# Shaping a nanobody against a Rep protein

Our starting design is a nanobody that lays all three CDR loops against a largely helical surface. That surface belongs to the Initiator Rep protein WH1 domain-containing protein of Bacterioplanes sanyensis.

Target sequence: MSAGLYLREMIRDLLSMSLTERRLILLTCTKLNSDRPVLSQVHSVSAEEWQSVFGTAEIPAYTLMADAADTLLHRAPTSIGNSTHVETFHWLCSVNFLPKSQRMEITLTPTTSYIFHGLTVGDGKFEVLTGLGQ

Starting nanobody: QVQLQESGGGLVQAGGSLRLSCAASGTRINLKILGWYRQAPGKEREFVATINILGGTKYADSVKGRFTISRDNAKNTVYLQMNSLKPEDTAVYYCAVGNSLLGTKAEYFDYWGQGTQVTVSS

Modelled complex:
Amino acid sequence: MSAGLYLREMIRDLLSMSLTERRLILLTCTKLNSDRPVLSQVHSVSAEEWQSVFGTAEIPAYTLMADAADTLLHRAPTSIGNSTHVETFHWLCSVNFLPKSQRMEITLTPTTSYIFHGLTVGDGKFEVLTGLGQ
Amino acid sequence: QVQLQESGGGLVQAGGSLRLSCAASGTRINLKILGWYRQAPGKEREFVATINILGGTKYADSVKGRFTISRDNAKNTVYLQMNSLKPEDTAVYYCAVGNSLLGTKAEYFDYWGQGTQVTVSS
């Protein structure tokens, strides 16, 4: 199923998330648009990267990221589809929290990886994601 | 193959303005940090400006308030608006694209253009 067919439902679900949840997803998406794509669906993101993109706040960046990751792991599954096809999926499979190095390794579900890869390489769709992280 | 093509350079009198453009091909700039650097004859290449994936900017002190970096992800292009130009702004200007989300050091940029000459006469 093409990423365009998912876009409206994905935006609705993203808008139901907190800002920190949307920011974690956006930061993870930067790993899908690598010039050397990784075959695994595991993506490393760090507090330093968070601070570089979103700036600093009173709450430490790693704390914001860890809370966001935990919330996303417990999020109810998302349903998208039309009259002939309905797909139900979770956003994340797992997160490996690495607090000593102030980073985490995020495993996306295959559906999430497919959708986000399509959005990050597609014309005009990525601005929706960057706007949601602001 | 990633290519960066600068344009918009030229000769301008002091106090004037120029807008530099850098069109990227072979990569999408959407999730990348973008930058402008410059090199005057006999000097090392120096930082001018960067813009991150959310539009956050950093500038060299020598250009703050006069230069503005911007990006147009749909056109896959980064810009440098240069106002109130001074003779000391004379240099070859290079655009740069990086995969790293960290810092403004030149080593964080993976791709560079061939440069465009800006000459500011007194």
């Amino acid at each position: 199923m093409s990423a365009g067919l998912y876009l409206r439902e994905m935006i609705r679900d993203l808008l139901s998330m907190s800002l920190t949840e949307r920011r974690l997803i956006l930061l993870t998406c930067t790993k899908l648009n690598s010039d050397r794509p990784v075959l695994s669906q595991v993506h490393s993101v760090s507090a330093e990267e968070w601070q570089s993109v979103f700036g600093t706040a009173e709450i430490p960046a790693y704390t914001l990221m860890a809370d966001a990751a935990d919330t996303l792991l417990h999020r109810a599954p998302t349903s998208i589809g039309n009259s002939t096809h309905v797909e139900t999926f979770h956003w994340l499979c797992s997160v490996n929290f690495l607090p000593k190095s102030q980073r985490m390794e995020i495993t996306l579900t295959p559906t999430t990886s497919y959708i986000f890869h399509g959005l990050t390489v597609g014309d005009g769709k990525f601005e929706v994601l960057t706007g949601l992280g602001q | 193959q990633v290519q960066l093509q600068e344009s918009g350079g030229g000769l301008v009198q002091a106090g004037g303005s120029l807008r530099l453009s850098c069109a990227a091909s072979g990569t999408r700039i959407n999730l990348k940090i973008l930058g402008w650097y410059r090199q005057a004859p006999g000097k090392e290449r120096e930082f001018v400006a960067t813009i991150n994936i959310l539009g956050g900017t950093k500038y060299a002190d020598s250009v703050k308030g006069r230069f503005t970096i911007s990006r147009d992800n749909a056109k896959n292009t980064v810009y440098l608006q240069m106002n109130s130009l001074k003779p000391e702004d004379t240099a070859v200007y290079y655009c740069a694209v990086g995969n790293s989300l960290l810092g403004t050091k030149a080593e964080y940029f993976d791709y560079w253009g061939q440069g465009t000459q800006v000459t500011v006469s007194s």

Every structure and outcome here is computed by a prediction model, and none is measured. Numbering runs sequentially along each chain, without an antibody scheme.

Leucines supply much of the contact. The binder's Leu31, in CDR1, rests on target Thr30, Thr120 and Phe126, while Leu54, in CDR2, meets a patch around target Val53 and Phe54. In CDR3, Leu101 and Leu102 lie along the helix carrying target Glu49. The binder's Arg28 and Lys32 add salt bridges to target Asp123 and Asp35, respectively.

This is our first baseline, the best design so far, on which changes are made.

## Design 1

We change threonine 27 to serine, isoleucine 53 to threonine, leucine 101 to phenylalanine and glycine 103 to glutamine. Thr27 hydrogen-bonds to target Asp35, Ile53 and Leu101 share target Val53, and Gly103 grazes target Ser52.

Predicted binding is weaker, and the nanobody has no reliable placement. The nonpolar cover over target Val53 may be disturbed.

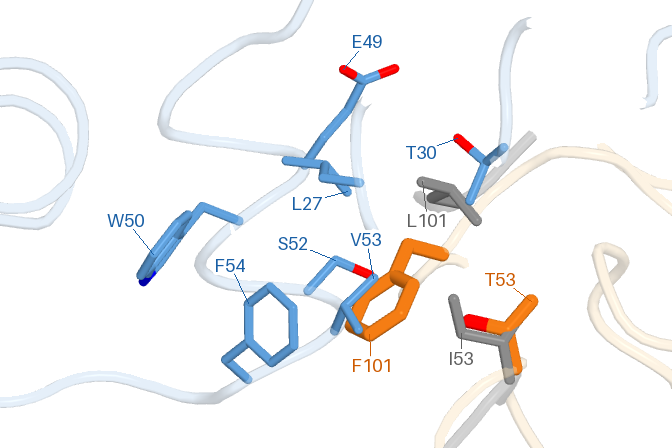
Leucine 101 to phenylalanine and isoleucine 53 to threonine are overlaid on the earlier pose near target Val53, with old side chains gray, new ones orange and target residues blue. Throughout, dashed lines are the polar contacts of just the one model drawn; the text counts only contacts that most of the models share.

## Design 2

Next come leucine 54 to histidine and leucine 101 to isoleucine. Leu54 touches target Val53, Phe54, Thr130 and Gln134; Leu101 touches target Glu49 and Val53.

Computed binding goes down, leaving the pose uncertain. Histidine may be too polar for its patch, or isoleucine may branch too near the backbone.

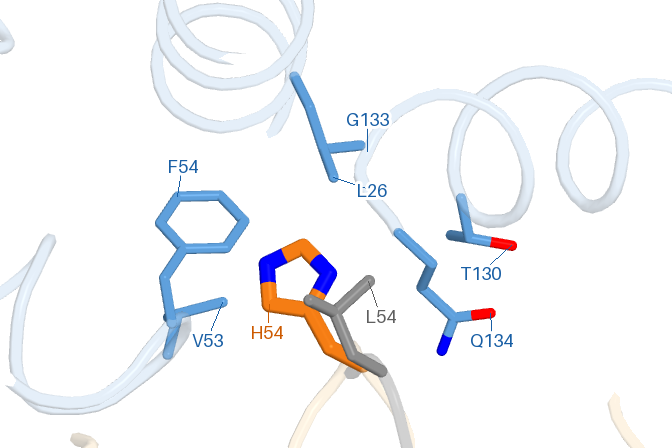
Leucine 54 to histidine is overlaid on the earlier pose near target Val53 and Phe54.

## Design 3

Here we change asparagine 30 to serine, isoleucine 53 to leucine, leucine 102 to asparagine and tyrosine 111 to leucine. In order, the originals contact target Phe126, Val53, the Glu48–Glu49 pair and Asp35.

The modelled interface deteriorates, with no dependable arrangement. Losing Tyr111's hydrogen-bonding hydroxyl is one of several possible causes.

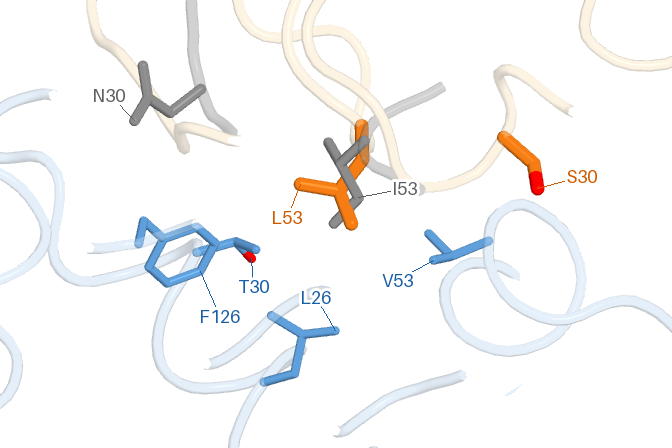
Isoleucine 53 to leucine and asparagine 30 to serine appear with target Val53 and Phe126.

## Design 4

Now take leucine 31 to proline and leucine 101 to tyrosine. Leu31 sits against target Thr30, Thr120 and Phe126, and Leu101 against target Glu49 and Val53.

The pair is computed to be unfavorable, and the pose is unresolved. Proline could distort CDR1, while tyrosine could crowd the target helix.

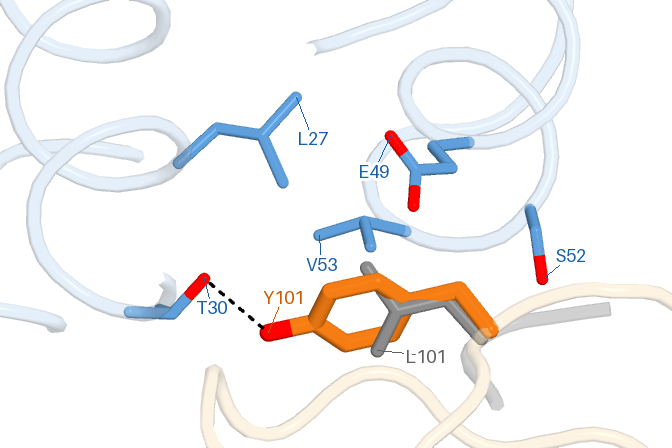
Leucine 101 to tyrosine appears with target Glu49 and Val53.

## Design 5

We change threonine 27 to glutamine, leucine 31 to phenylalanine, leucine 102 to tryptophan and glycine 103 to asparagine. Their respective target partners include Asp35, Phe126, Glu48 and, faintly, Ser52.

Predicted binding weakens, and no clear docking emerges. Every replacement is larger, so crowding is plausible.

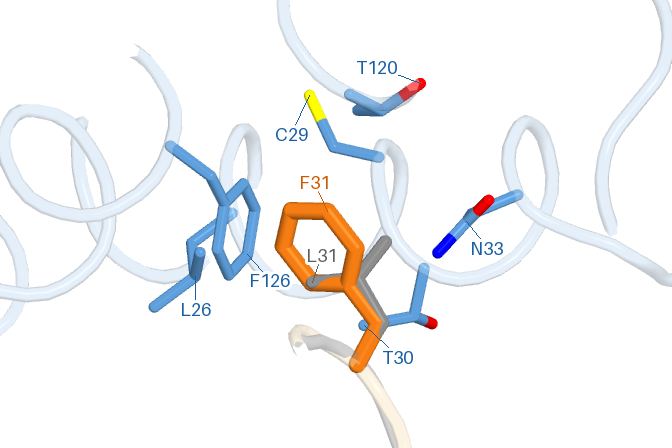
Leucine 31 to phenylalanine is overlaid on the earlier pose near target Thr30 and Phe126.

## Design 6

Within CDR1, we change asparagine 30 to arginine and isoleucine 33 to glutamine. Asn30 leans on target Phe126; Ile33 has no consistent partner.

Computed binding drops, without a trustworthy pose. Arginine may fit poorly here, or glutamine may unsettle the loop.

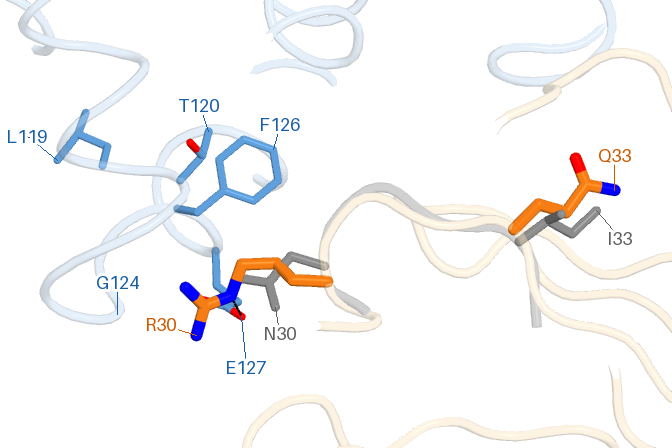
Asparagine 30 to arginine and isoleucine 33 to glutamine appear with target Thr120 and Phe126.

## Design 7

This design pairs asparagine 30 to isoleucine with asparagine 52 to tyrosine. Asn30 touches target Phe126, while Asn52 skims target Ser52 and Val53.

The modelled interface deteriorates and its geometry is uncertain. Tyrosine may lack room, but we cannot separate the two changes.

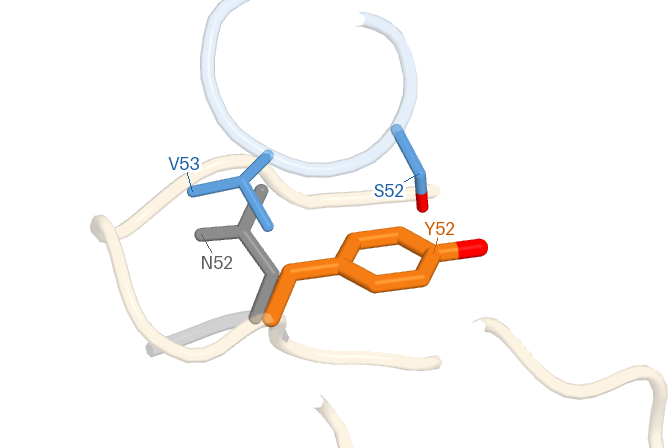
Asparagine 52 to tyrosine is overlaid on the earlier pose near target Ser52 and Val53.

## Design 8

Asparagine 30 to isoleucine now accompanies arginine 28 to asparagine. Asn30 meets target Phe126, and Arg28 pairs with target Asp123.

Predicted binding is weaker, with no settled placement. Perhaps nothing here compensates for the missing salt bridge.

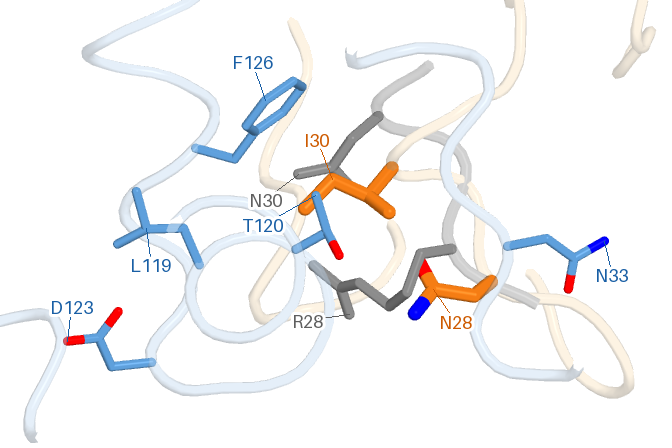
Arginine 28 to asparagine and asparagine 30 to isoleucine appear with target Asp123 and Phe126.

## Design 9

We combine arginine 28 to asparagine with isoleucine 53 to proline. Arg28 pairs with target Asp123, and Ile53 rests on target Val53.

Computed binding goes up, and both changes enter the baseline. The nanobody shifts: Pro53 meets target Thr30, and Asn28 brushes target Ser34. Asn30 trades target Phe126 for a hydrogen bond to the target's Thr120 backbone. Leu31 gains target Leu32, and Leu54 gains target Leu26 while leaving Gln134. Proline may shape CDR2 so that the leucines seat better.

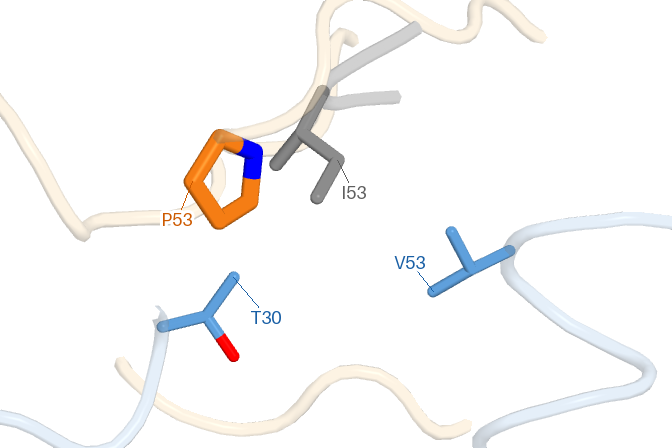
Isoleucine 53 to proline appears with target Thr30 and Val53.

## Design 10

We change leucine 31 to valine, leucine 54 to methionine, leucine 102 to glycine and glycine 103 to serine. Leu31 and Leu54 share target Thr30 and Phe126, Leu102 lies on target Glu48 and Glu49, and Gly103 grazes target Ser52.

Predicted binding is far weaker, and the pose is unreliable. Reshaping or removing three leucine side chains probably sacrifices close packing.

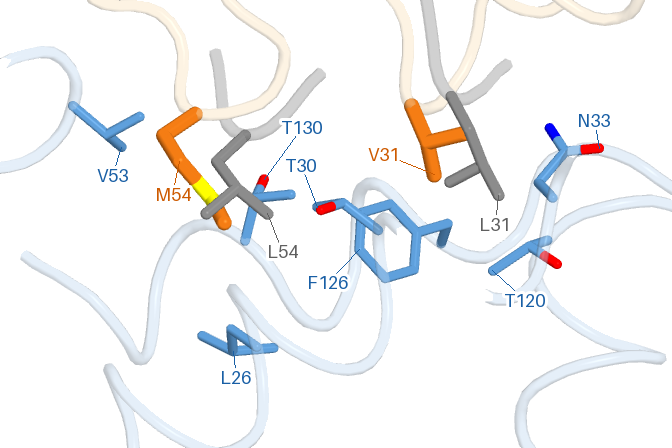
Leucine 54 to methionine and leucine 31 to valine appear with target Thr30 and Phe126.

## Design 11

Consider leucine 34 to valine with glycine 103 to tyrosine. Leu34 makes no lasting target contact, and Gly103 only skims target Ser52.

The combination is computed to be unfavorable. Tyr103 rests against target Ser52 and hydrogen-bonds to its backbone, but the binder's Lys58 loses its hydrogen bonds to that serine. This exchange may be costly, or Val34 may support CDR1 less well.

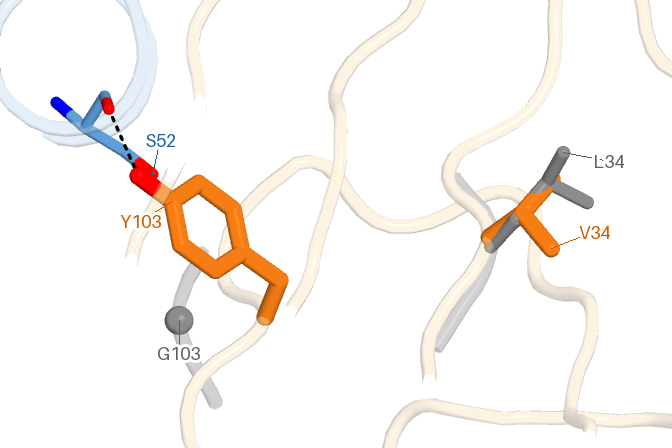
Glycine 103 to tyrosine and leucine 34 to valine appear with target Ser52.

## Design 12

We change asparagine 30 to isoleucine, isoleucine 33 to methionine, glycine 103 to tyrosine and threonine 104 to arginine. Asn30 hydrogen-bonds to the target's Thr120 backbone; the others make little or no contact.

The modelled interface improves greatly, and all four join the baseline. Ile30 nestles against target Thr120 and Phe126. Met33 and Tyr103 merely brush target Ser52, and Arg104 finds no regular partner. Leu31 gains target Ser34 and Asn52 gains target Val53, while Lys58 loses a hydrogen bond to target Ser52.

Nonpolar packing at position 30 is a likely contributor. However, Ile30 and Tyr103 both occur in earlier, unfavorable combinations, so context appears to matter.

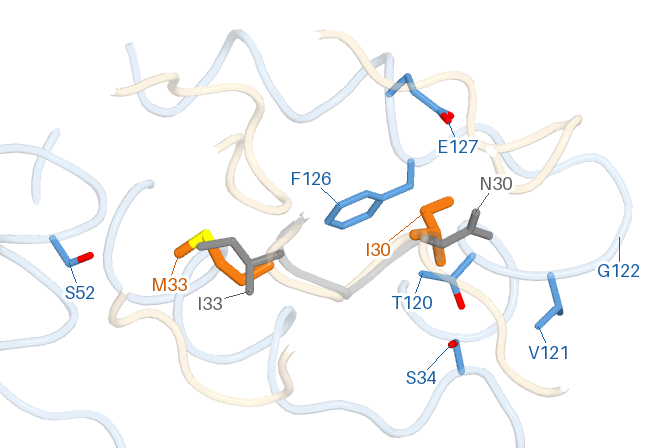
Asparagine 30 to isoleucine and isoleucine 33 to methionine appear with target Ser52, Thr120 and Phe126.

## Design 13

Next are isoleucine 30 to threonine and leucine 102 to lysine. Ile30 covers target Thr120 and Phe126, and Leu102 lies along target Glu48 and Glu49.

Computed binding falls sharply. In a different pose, the binder's Thr30 meets target Thr30 and Val53, while Lys102 just reaches target Glu127. No salt bridge to the glutamates appears, suggesting that the nonpolar contacts help hold the baseline's orientation.

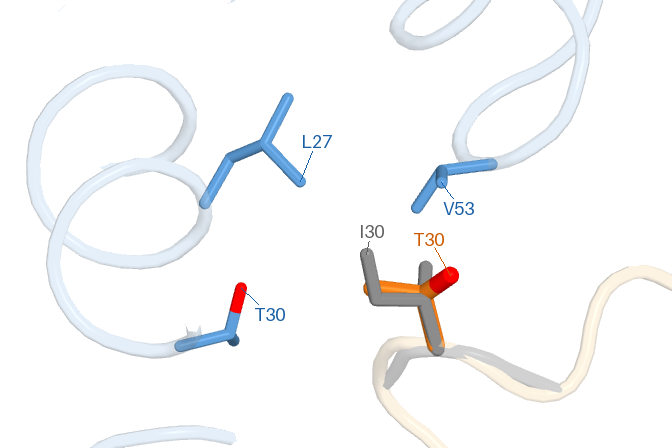
Isoleucine 30 to threonine appears near target Thr30 and Val53, with the old binder overlaid on the new pose.

## Design 14

We change proline 53 to isoleucine and serine 100 to arginine. Pro53 touches target Thr30; Ser100 has no stable contact.

Predicted binding is much weaker, with no clear placement. CDR2 may need proline's rigidity, although the arginine could also be responsible.

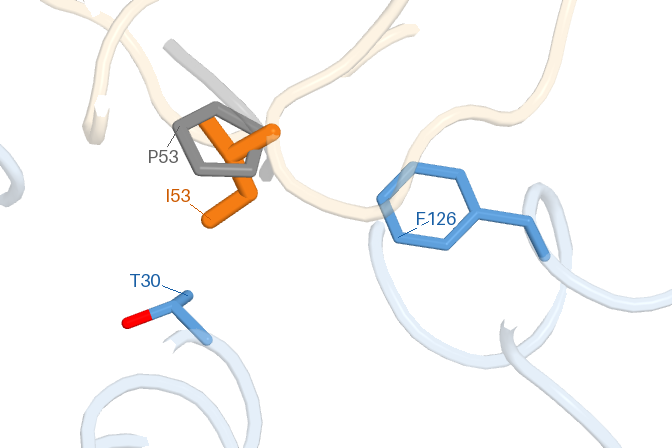
Proline 53 to isoleucine appears with target Thr30 and Phe126.

## Design 15

Now come asparagine 28 to arginine and leucine 101 to glutamate. In this baseline, Asn28 touches target Ser34 and makes a backbone hydrogen bond with target Asp35. Leu101 covers target Glu49 and Val53.

The modelled interface deteriorates severely, leaving the pose in doubt. Glutamate beside target Glu49 would plausibly replace packing with charge repulsion.

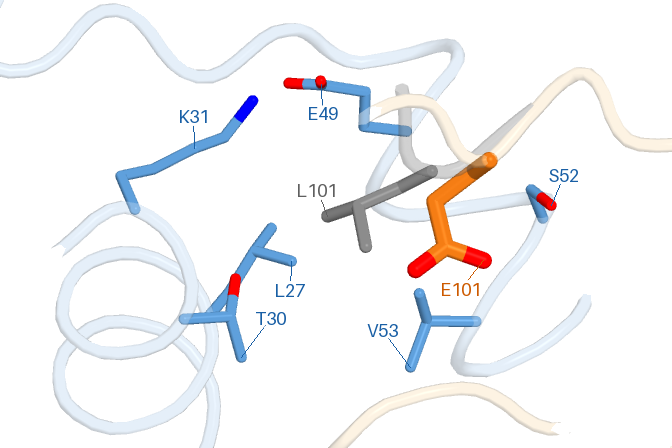
Leucine 101 to glutamate appears with target Glu49 and Val53.

## Design 16

We pair asparagine 28 to lysine with proline 53 to asparagine. Asn28 contacts target Ser34 and Asp35, and Pro53 contacts target Thr30.

This is computed to be strongly unfavorable, and docking is uncertain. Losing proline may again loosen CDR2, or a long, positive side chain may not suit position 28 in this pose.

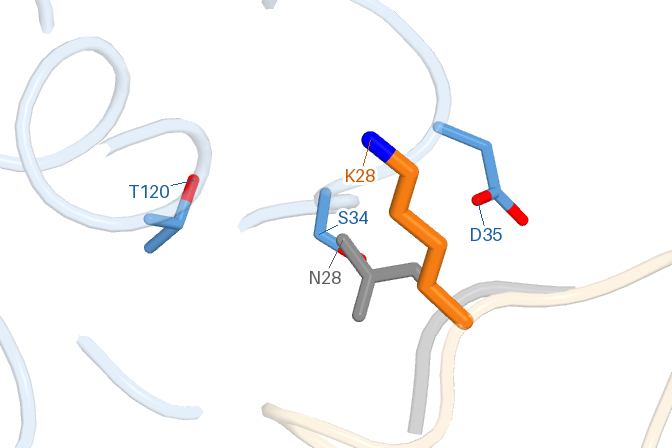
Asparagine 28 to lysine appears with target Ser34 and Asp35.

## Design 17

We change leucine 54 to isoleucine, leucines 101 and 102 to valine, and tyrosine 108 to tryptophan. Leu54 occupies the patch around target Phe54, the other leucines share target Glu49, and Tyr108 lacks a steady partner.

Computed binding goes down steeply, with no dependable pose. The replacements remain hydrophobic, so leucine's reach and shape may be what counts.

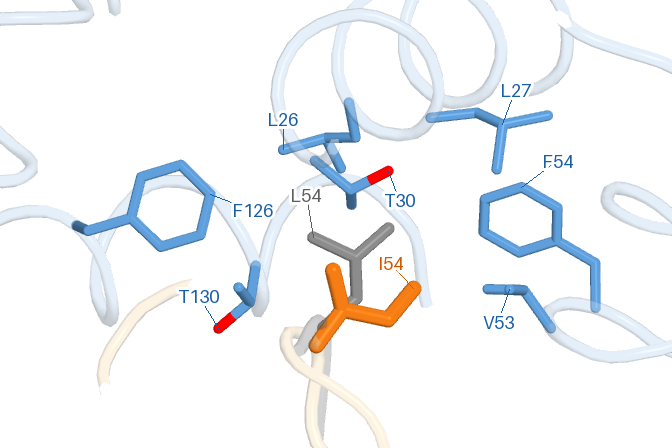
Leucine 54 to isoleucine appears with target Leu26, Phe54 and Phe126.

## Design 18

Here we change isoleucine 30 to valine and lysine 58 to asparagine. Ile30 sits on target Thr120 and Phe126, while Lys58 grazes target Ser52.

Predicted binding is stronger, and both changes are kept. Val30 retains isoleucine's partners, and Asn58 still only skims target Ser52. Thr27 and Asn28 lose their hydrogen bonds to target Asp35, and Leu31 leaves target Ser34. These contacts do not explain the gain.

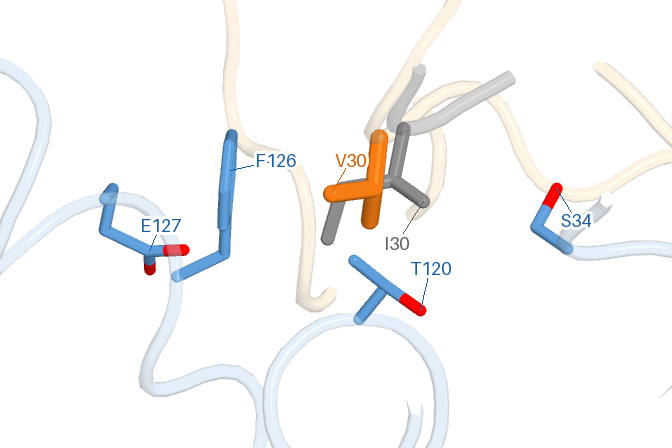
Isoleucine 30 to valine appears with target Thr120 and Phe126.

## What this target wants

Design 18 is the best overall, with a confidently modelled interface and far stronger predicted binding than the start. It carries Asn28, Val30, Met33, Pro53, Asn58, Tyr103 and Arg104.

Final nanobody: QVQLQESGGGLVQAGGSLRLSCAASGTNIVLKMLGWYRQAPGKEREFVATINPLGGTNYADSVKGRFTISRDNAKNTVYLQMNSLKPEDTAVYYCAVGNSLLYRKAEYFDYWGQGTQVTVSS

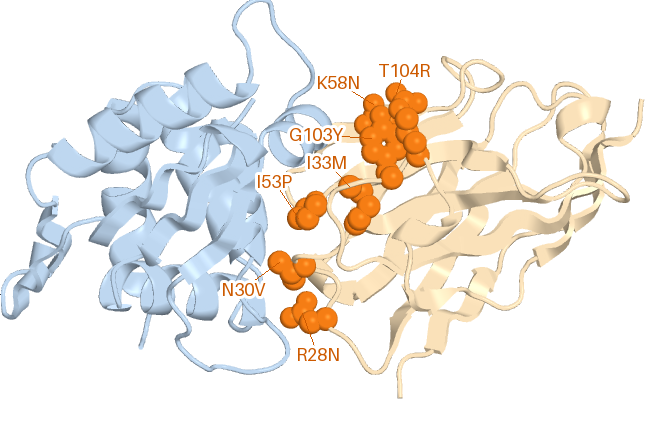
The final complex shows the target in pale blue, the binder in pale orange and side chains that differ from the start as orange spheres.

The predictions favor keeping four binder leucines: Leu31 against target Thr30, Leu32, Thr120 and Phe126; Leu54 against target Leu26, Thr30, Val53, Phe54 and Phe126; and Leu101 and Leu102 along the target's Glu48–Val53 stretch.

Around them, they favor a compact nonpolar residue at binder position 30 and proline at 53. Small polar side chains suit positions 28 and 52, where asparagines hydrogen-bond to the target backbone at Thr120 and Val53, respectively. Tyr103 rests on target Ser52.

They disfavor combinations that shorten or enlarge those leucines, put charge at 101 or 102, or remove the proline. Because every design changes several residues, these are inferred preferences, and each may depend on its neighbors.